The target is a bacterial PemK-like protein.

Target sequence: MVGEIYLAQIYFTDLSEYKIRPVLIVKELGDDCMCLQLTSQLNYDGILITNNDLFDGYLKKDSMILMPKNFTLHKSILKKYLARIKLDLIERIMNQLCKALGCV

Starting antibody, with heavy chain (HC) and light chain (LC) each numbered sequentially: VH: QVQLQESGPGLVKPSETLSLTCTVSGGSIDDYLWSWIRQPPGKGLEWIGYIHIDGLTFYNPSLKSRVTISVDTAKNQFSLNLNSVTAADTAVYYCARDGDLDKDDYYMLESLDVWGQGTPVTVSS VL: DIVMTQSPLSLPVTPGEPASMSCRSSQSLLIGKGKNLLDWYLQKPGQSPQLLIYLASKRFSGVSDRFSGSGSGTNFTLKISRVEAEDVGVYYCMQGLQNPLTFGPGTKVDIK

Backbone model:
């Protein structure tokens, strides 16, 4: 699961509304996983991802992997597999996430 | 009007490689997913895999070790290679377009909206 | 893999009368906001499959309004309001939620 991108049902703090958004899995936590959101809005801080960064699958649009915002999701809300990123990109993401969280 | 046509040998010997080509006419090969599907005689449909123009693929795990799908943008074609065939690979082979029927920002709806006419392939000595 | 089942496997019909068939998936095909990743295809005798319905209920371009799809989650229905001779063939459902894409075994519609 780590390095895989799924469509997920994401509930924000405004209670009953949810959005269907792509998320990147960065760590498994039993029945849960730690995720980063993707957006097609390329002006946010994060890592740009294109289809050249994928090992398999397909993203319809170039996307930004948003950081440092992350969330823990139950695996059952992961709906459709979209893609898997290349191994070297996983390592770069983990390094940048660690820096953004203050892990030196 | 987009049209797809499969071509390739109708007879392949066991242990050899099955090679098929799908020619796309009346439209460009970009901005879609392009699939191969097969149907053994008197049986149902089995999805083989897809390719995007960027070369990204996804293969049915049941066939993944033996299958390669490729694209030739200059010829507006995509191709199927299936290695080490047996009699179980005897089928009609279809190419199809995965349409973008749900205009979402993130995923392509994998609905097969245009199909080739199919090409029968027999694996026999 | 998501297993698709269909019932009945054989459906004899009388022209001019309605027909109905069902499709069931081993997992929910609902991704949210009423979107179910379920397609219906018709394969007429000697022809390639053709798309009839996508997103469980949306008719593909050029498909007669005699065809309607309904259902959500794991249970789906295709209806033909008035059967015509040209409707003969095998109707397949397909799920688009999970690769590999998987088809049901088909419902063979024949004139009785």
């Amino acid at each position: 699961m780590v390095g895989e991108i799924y469509l997920a049902q994401i509930y924000f703090t405004d209670l009953s509304e949810y959005k269907i958004r792509p998320v990147l899995i960065v760590k498994e936590l039993g029945d849960d996983c730690m995720c980063l959101q993707l957006t097609s809005q390329l002006n946010y801080d994060g890592i740009l991802i294109t289809n050249n960064d994928l090992f398999d699958g397909y993203l319809k649009k170039d996307s930004m992997i948003l950081m440092p915002k992350n969330f823990t999701l139950h695996k059952s809300i992961l709906k459709k597999y979209l893609a898997r990123i290349k191994l070297d990109l996983i390592e770069r993401i983990m390094n940048q996430l660690c820096k953004a969280l203050g892990c030196v | 009007q987009v049209q797809l046509q499969e071509s390739g040998p109708g007879l392949v010997k066991p242990s050899e490689t099955l090679s098929l080509t799908c020619t796309v006419s009346g439209g460009s090969i970009d901005d879609y997913l392009w699939s191969w599907i097969r149907q053994p005689p008197g049986k149902g449909l089995e999805w083989i895999g897809y390719i995007h123009i960027d070369g990204l693929t996804f293969y049915n795990p049941s066939l993944k070790s033996r299958v390669t799908i490729s694209v030739d943008t200059a010829k507006n074609q995509f191709s199927l290679n299936l290695n080490s065939v047996t009699a179980a690979d005897t089928a009609v082979y279809y190419c199809a377009r995965d349409g973008d029927l749900d205009k979402d920002d993130y995923y392509m709806l994998e609905s097969l909206d245009v199909w080739g006419q199919g090409t029968p392939v027999t694996v026999s000595s | 893999d998501i297993v698709m089942t269909q019932s009945p496997l054989s459906l004899p019909v009388t022209p001019g009368e309605p027909a109905s068939m069902s499709c069931r998936s081993s997992q929910s095909l609902l991704i949210g906001k009423g979107k179910n990743l379920l397609d219906w295809y018709l394969q007429k005798p000697g022809q390639s499959p053709q798309l009839l319905i996508y997103l469980a209920s949306k008719r593909f371009s050029g498909v007669s309004d005699r065809f309607s799809g309904s259902g959500s989650g794991t249970n789906f229905t295709l209806k033909i309001s008035r059967v015509e001779a040209e409707d003969v063939g095998v109707y397949y459902c397909m799920q688009g939620l999970q690769n590999p894409l998987t088809f049901g075994p088909g419902t063979k519609v024949d004139i009785k």

All structures and binding outcomes here are computed predictions, not laboratory measurements.

Problem: What do HC Leu33Thr and HC Leu56Glu do to the starting design?

Solution: The mutant is predicted to bind much more weakly, with no reliable pose. HC Leu33 packs against target Tyr58, and HC Leu56 against target Asn51 and Leu54. Polar replacements may suit this packing poorly, but neither is tested alone.

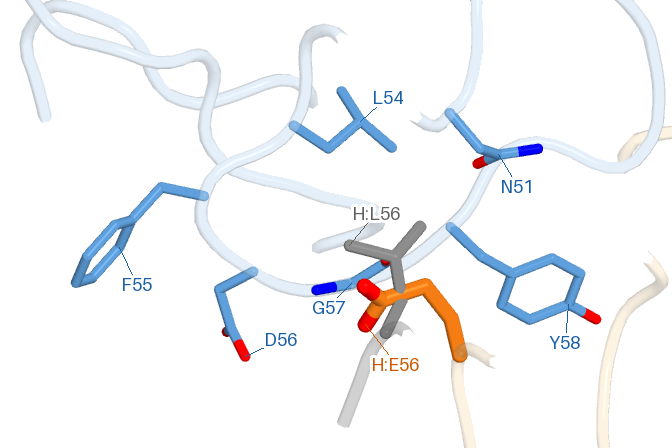
HC Leu56Glu near target Asn51, Leu54 and Tyr58, with the old side chain gray, the new one orange and target residues blue. Each close-up shows one of several predicted models, with close polar atoms joined by dashes; some don't hold up in repeat predictions, and the text doesn't count them.

Problem: How does HC Leu56Ala, in CDR-H2, compare with the start?

Solution: Predicted affinity is higher, making this the running best. Alanine keeps target Asn51 and trades Leu54 for Tyr58. HC Tyr50 also reaches target Tyr58, HC Tyr106 reaches target Leu7, and HC Lys64 forms a salt bridge with target Asp56. The smaller side chain may let the loop settle closer.

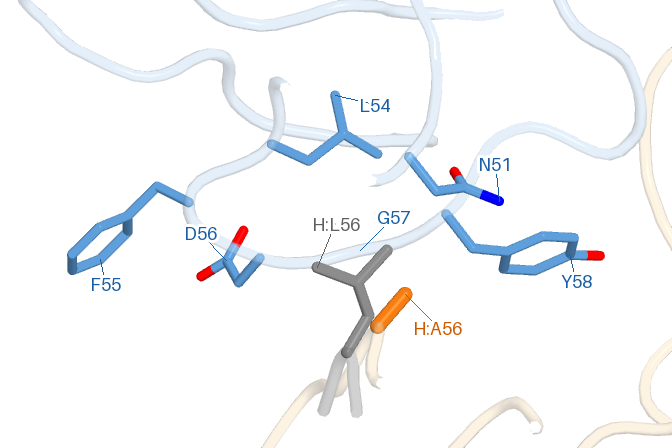
HC Leu56Ala near target Asn51, Leu54 and Tyr58.

Problem: What happens with HC Thr57Ile?

Solution: Predicted binding is about the same, so threonine stays. Both residues hydrogen-bond to target Gly57 backbone to backbone, which probably makes the side chain less important.

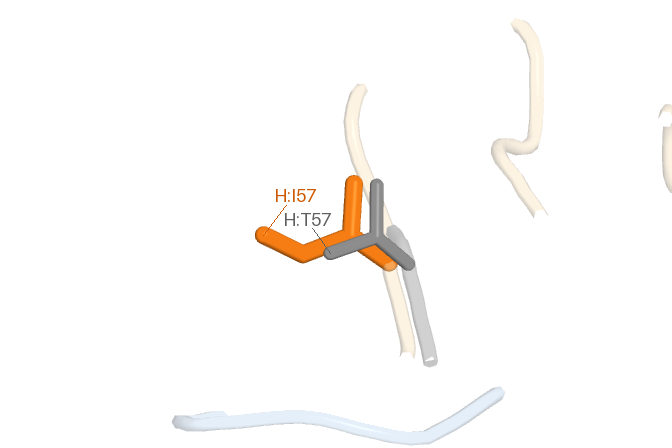
HC Thr57Ile, with no target residue close enough to draw.

Problem: How do HC Phe58Asn and HC Tyr107Gln fare?

Solution: The modelled interaction gets far weaker, and no dependable pose emerges. In the running best, HC Phe58 lies against target Asp56, Gly57 and Tyr81, and HC Tyr107 against target Leu7 and Lys80. Small amides probably cannot replace these broad rings, though either loss could dominate.

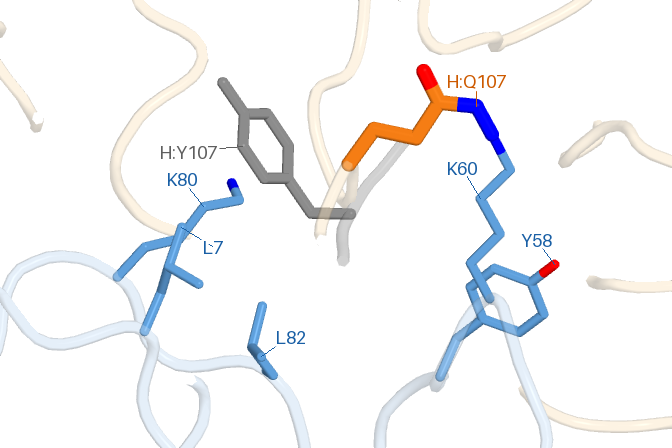
HC Tyr107Gln near target Leu7 and Lys80.

Problem: What is the effect of LC Lys33Phe, in CDR-L1?

Solution: It is predicted to impair binding. Phenylalanine keeps lysine's packing and backbone hydrogen bond with target Tyr18, and adds target Ile20. Elsewhere, HC Tyr106 leaves target Leu7 and LC Gln98 loses its bond to the target Lys79 backbone. Those losses also accompany the neutral HC Thr57Ile, so the contacts leave this outcome unexplained.

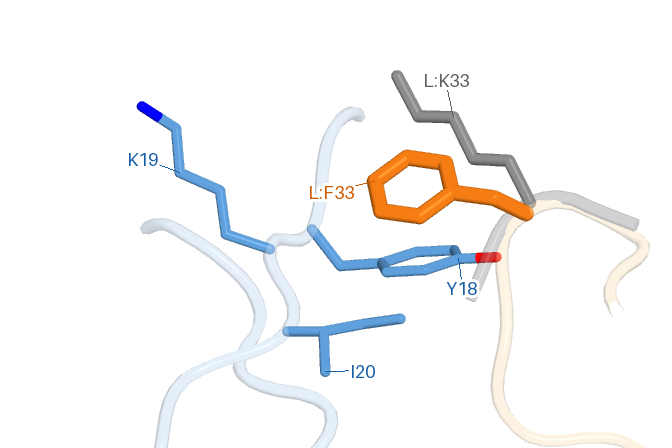
LC Lys33Phe beside target Tyr18, Lys19 and Ile20.

Problem: What follows from HC Asp54Gly with LC Leu37Thr?

Solution: Predicted affinity is much lower, and the pose is uncertain. HC Asp54 hydrogen-bonds to target Asn51, whereas LC Leu37 only grazes target Lys80. Losing the aspartate is the more obvious suspect, but the pair cannot be separated.

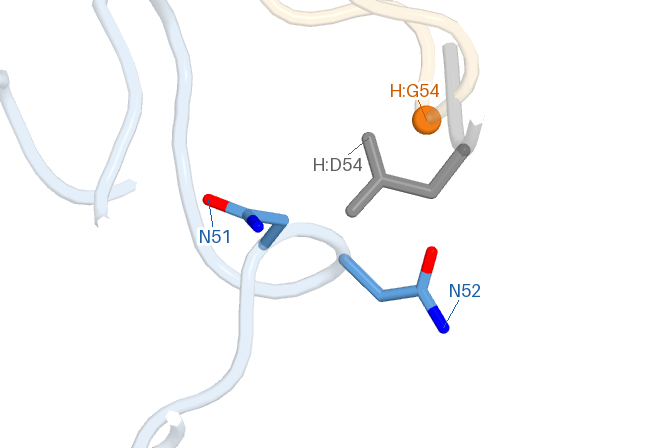
HC Asp54Gly near target Asn51 and Asn52.

Problem: What do HC Asp100Gln, LC Ile31Thr and LC Leu97Phe do together?

Solution: They are predicted to impair binding severely, leaving no trustworthy pose. HC Asp100 forms a salt bridge with target Lys60, which neutral glutamine cannot. LC Ile31 packs on target Leu7 and Lys79, and LC Leu97 on target Lys79 and Lys80. Lost charge, added polarity or extra bulk could each contribute.

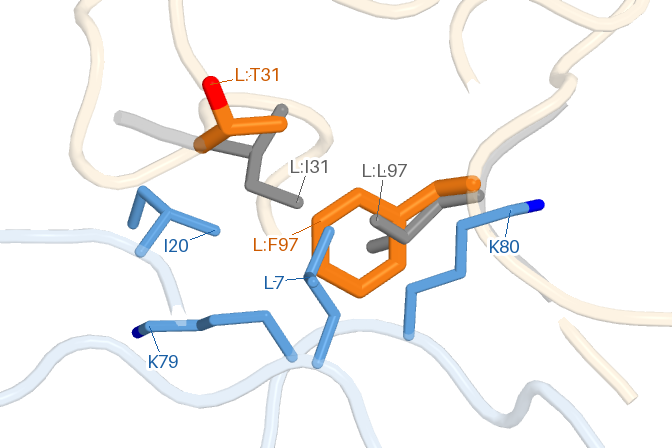
LC Ile31Thr and LC Leu97Phe, overlaid on the earlier pose, near target Leu7, Ile20, Lys79 and Lys80.

Problem: How do HC Tyr50Lys and HC Phe58Gly compare with the running best?

Solution: This mutant is predicted to bind more weakly. HC Lys50 makes no lasting contact where tyrosine met target Tyr58. HC Gly58 loses target Tyr81 and only brushes Asp56 and Gly57. Removing both rings probably leaves this target loop poorly covered.

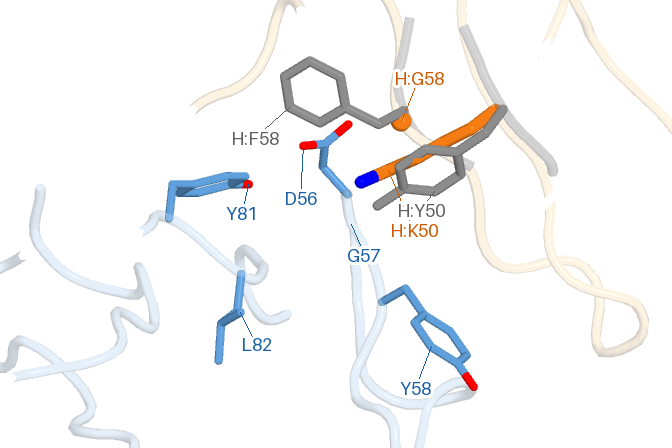
HC Tyr50Lys and HC Phe58Gly near target Asp56, Gly57, Tyr58 and Tyr81.

Problem: What comes of HC Asp105Asn with LC Ile31Arg?

Solution: Predicted affinity falls steeply, and the model finds no convincing pose. Asparagine lacks the charge that pairs HC Asp105 with target Lys61, while arginine brings positive charge to a position beside target Leu7 and Lys79. Both changes plausibly suit a lysine-rich surface badly.

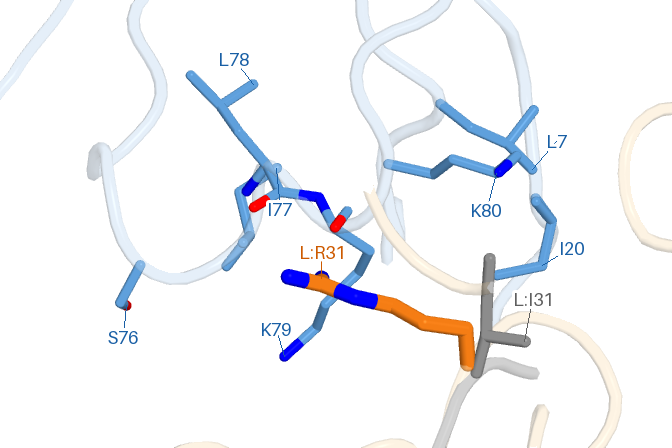
LC Ile31Arg, overlaid on the earlier pose, near target Leu7, Ile20 and Lys79.

Problem: How do HC Leu33Arg, HC Tyr106Glu and LC Gly32Trp fare?

Solution: The mutant is predicted to bind far more weakly and has no settled pose. Charged residues replace HC Leu33, against target Tyr58, and HC Tyr106, against target Leu7, Arg21 and Pro22. Tryptophan adds bulk where LC Gly32 makes a backbone bond with target Tyr18. Any of these could be responsible.

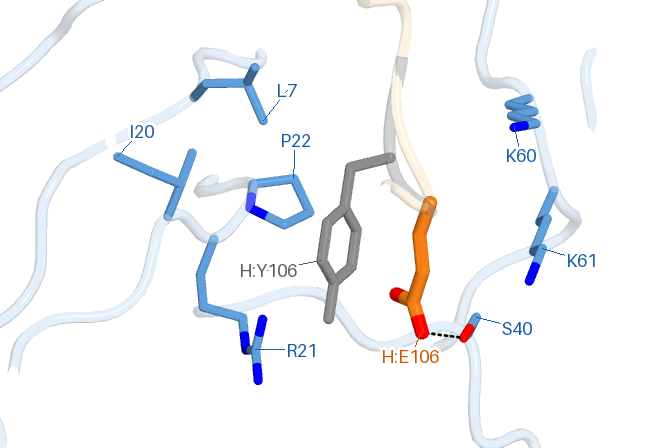
HC Tyr106Glu near target Leu7, Arg21 and Pro22.

Problem: What happens with HC Leu33Ile, HC Asp54Asn and HC Phe58Ile?

Solution: The modelled interaction gets weaker. HC Ile33 still meets target Tyr58, but HC Asn54 touches target Asn51 without the hydrogen bond, and HC Ile58 keeps only target Gly57. The salt bridge from HC Lys64 to target Asp56 also disappears. Small losses may be adding up.

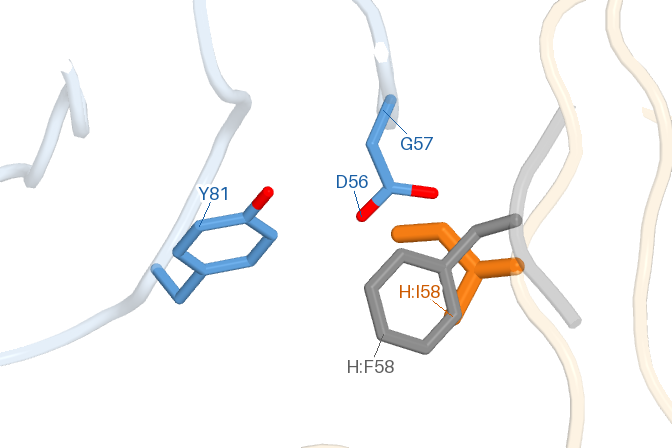
HC Phe58Ile near target Asp56, Gly57 and Tyr81.

Problem: What do LC Ile31Leu, LC Gly32Glu and LC Leu97Ile do?

Solution: The mutant is predicted to bind much more tightly, and all three changes enter the running best. LC Leu31 keeps target Leu7 and Lys79, adding Ile20 and a backbone hydrogen bond with Gln9. LC Glu32 packs on target Tyr18 and Ile20, in place of glycine's backbone bond. LC Ile97 still lies against target Lys79 and Lys80, without leucine's backbone bond. Fuller packing around target Ile20 may outweigh the losses, including HC Asp100's salt bridge, but no single change can take the credit.

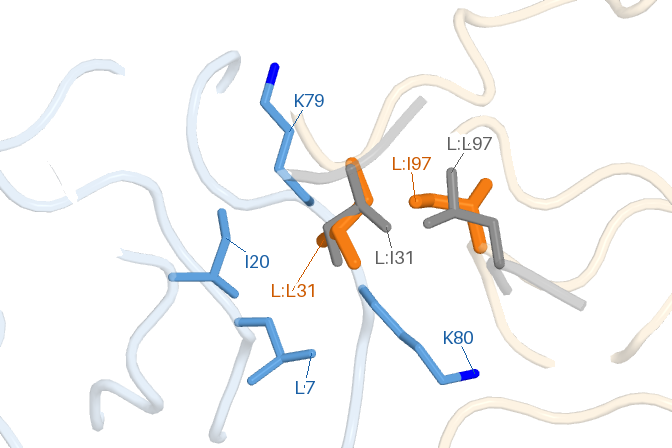
LC Ile31Leu and LC Leu97Ile near target Leu7, Ile20, Lys79 and Lys80.

Problem: What is the effect of HC Lys103His with LC Gly96Leu?

Solution: Predicted affinity hardly moves, and neither change is kept. HC position 103 only skims target Lys60 either way, and LC position 96 retains its backbone bond with target Lys80. Neither side chain appears to contribute much.

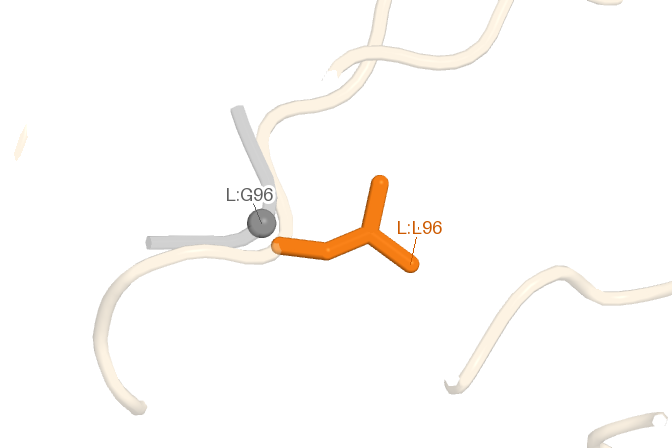
LC Gly96Leu, with no target residue close enough to draw.

Problem: How do HC Leu33Tyr and LC Lys33Asn compare with the running best?

Solution: They are predicted to impair binding greatly, with no reliable pose. Tyrosine may crowd target Tyr58, where leucine fits. LC Lys33 bonds to target Tyr18 through the backbone, which asparagine could in principle preserve, but the cause is unresolved.

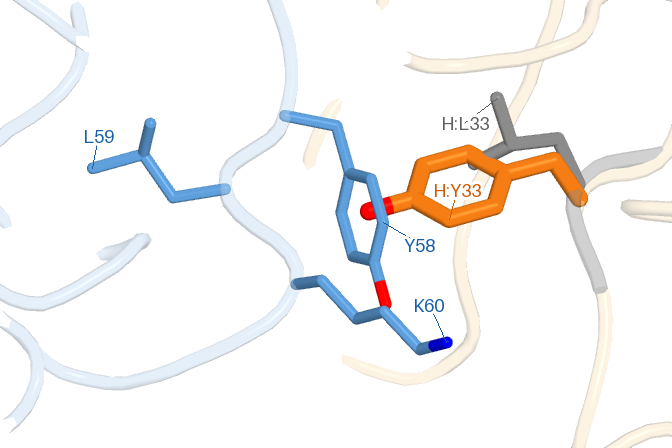
HC Leu33Tyr, overlaid on the earlier pose, near target Tyr58, Leu59 and Lys60.

Problem: What follows from HC Thr57His with HC Phe58Leu?

Solution: The modelled interaction gets stronger, and both changes join the running best. HC His57 keeps the backbone bond to target Gly57. HC Leu58 covers target Asp56 and Gly57 but gives up Tyr81. Meanwhile HC Asp100 regains target Lys60, and HC Tyr107 and LC Leu37 pack on target Lys80. The benefit may come from this wider adjustment, since the changed residues gain no contacts.

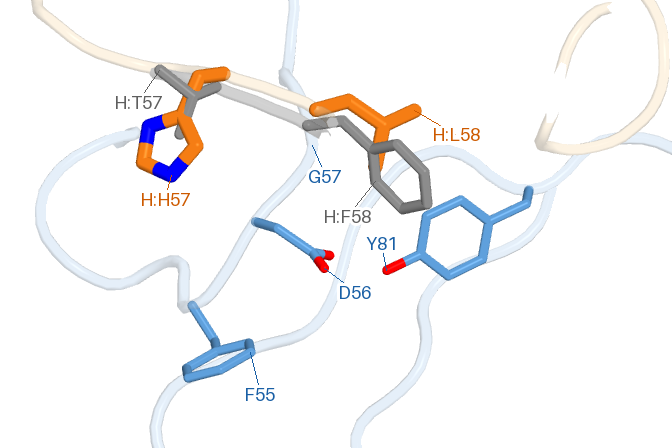
HC Thr57His and HC Phe58Leu near target Asp56, Gly57 and Tyr81.

Problem: What do HC Leu58Phe, HC Asp104Ser and HC Met108Ser do together?

Solution: Predicted binding is essentially level, so the running best stands. HC Phe58 recovers target Tyr81, and HC Ser104 preserves the backbone bond with target Lys60. HC Ser108 largely loses methionine's packing on target Tyr58 and Lys60, and HC His52 loses its hydrogen bond to target Tyr58. Gains and losses may cancel.

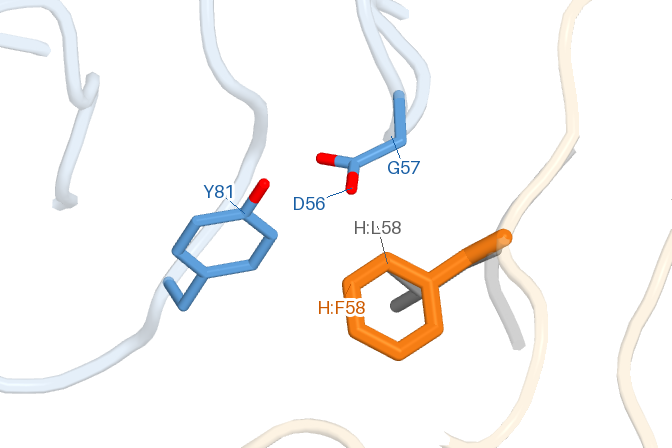
HC Leu58Phe near target Asp56, Gly57 and Tyr81.

Problem: How does HC Asp54Ala with HC Leu58Phe fare?

Solution: Predicted affinity is lower, so neither is kept. Phenylalanine again reaches target Tyr81, but alanine loses aspartate's hydrogen bond and packing with target Asn51. Every mutant replacing HC Asp54 is predicted to bind more weakly, suggesting that this bond matters, although each carries other changes.

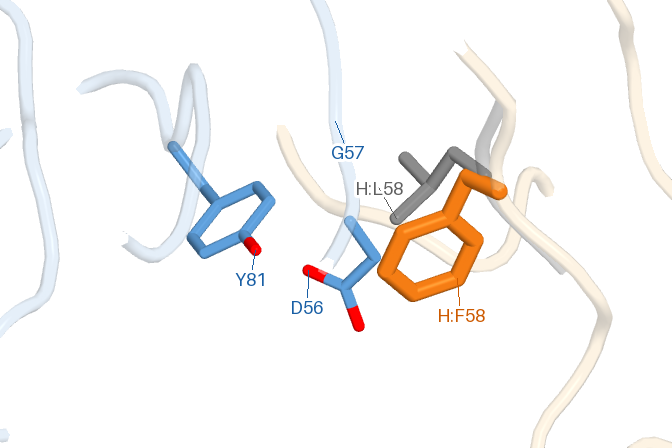
HC Leu58Phe beside target Asp56, Gly57 and Tyr81.

The overall best design carries HC Leu56Ala, Thr57His and Phe58Leu with LC Ile31Leu, Gly32Glu and Leu97Ile. It has a confidently modelled interface and is predicted to bind much more tightly than the start.

Final sequence: VH: QVQLQESGPGLVKPSETLSLTCTVSGGSIDDYLWSWIRQPPGKGLEWIGYIHIDGAHLYNPSLKSRVTISVDTAKNQFSLNLNSVTAADTAVYYCARDGDLDKDDYYMLESLDVWGQGTPVTVSS VL: DIVMTQSPLSLPVTPGEPASMSCRSSQSLLLEKGKNLLDWYLQKPGQSPQLLIYLASKRFSGVSDRFSGSGSGTNFTLKISRVEAEDVGVYYCMQGIQNPLTFGPGTKVDIK

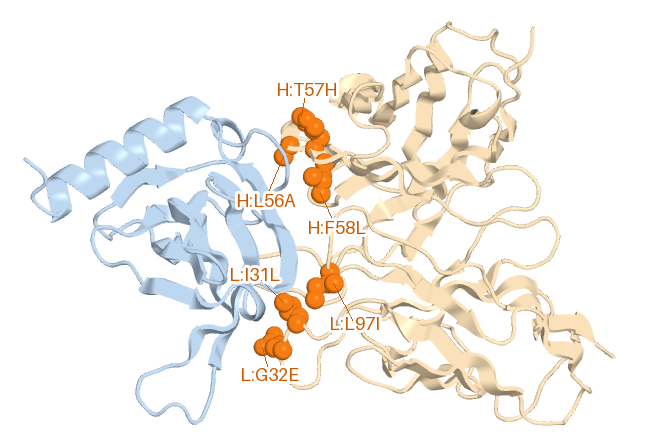
The whole final complex, with the target pale blue, the binder pale orange and side chains that differ from the start as orange spheres.

The predictions favor a binder that surrounds target Tyr58 with a medium-sized hydrophobic residue at HC 33, rings at HC 50 and 52, and a small alanine at HC 56. Beside these, they favor HC Asp54 for target Asn51, and leucine or phenylalanine at HC 58 over target Asp56 and Gly57.

In CDR-H3, the favored design sets acids at HC 100, 105 and 110 against target Lys60, Lys61 and Lys80. HC Tyr106 covers target Arg21 and Pro22, and HC Tyr107 covers target Leu7 and Lys80. The light chain supplies aliphatic residues at LC 31 and 97 for target Leu7, Ile20, Lys79 and Lys80, with LC Glu32 against target Tyr18 and Ile20. Backbone contacts at HC 57, HC 104 and LC 96 appear tolerant of substitution.

The predictions disfavor phenylalanine at LC 33. From combined changes, they also caution against removing HC Asp54, neutralizing the salt-bridging acids, replacing the contacting tyrosines, or putting polar or bulky residues at HC 33 and LC 31.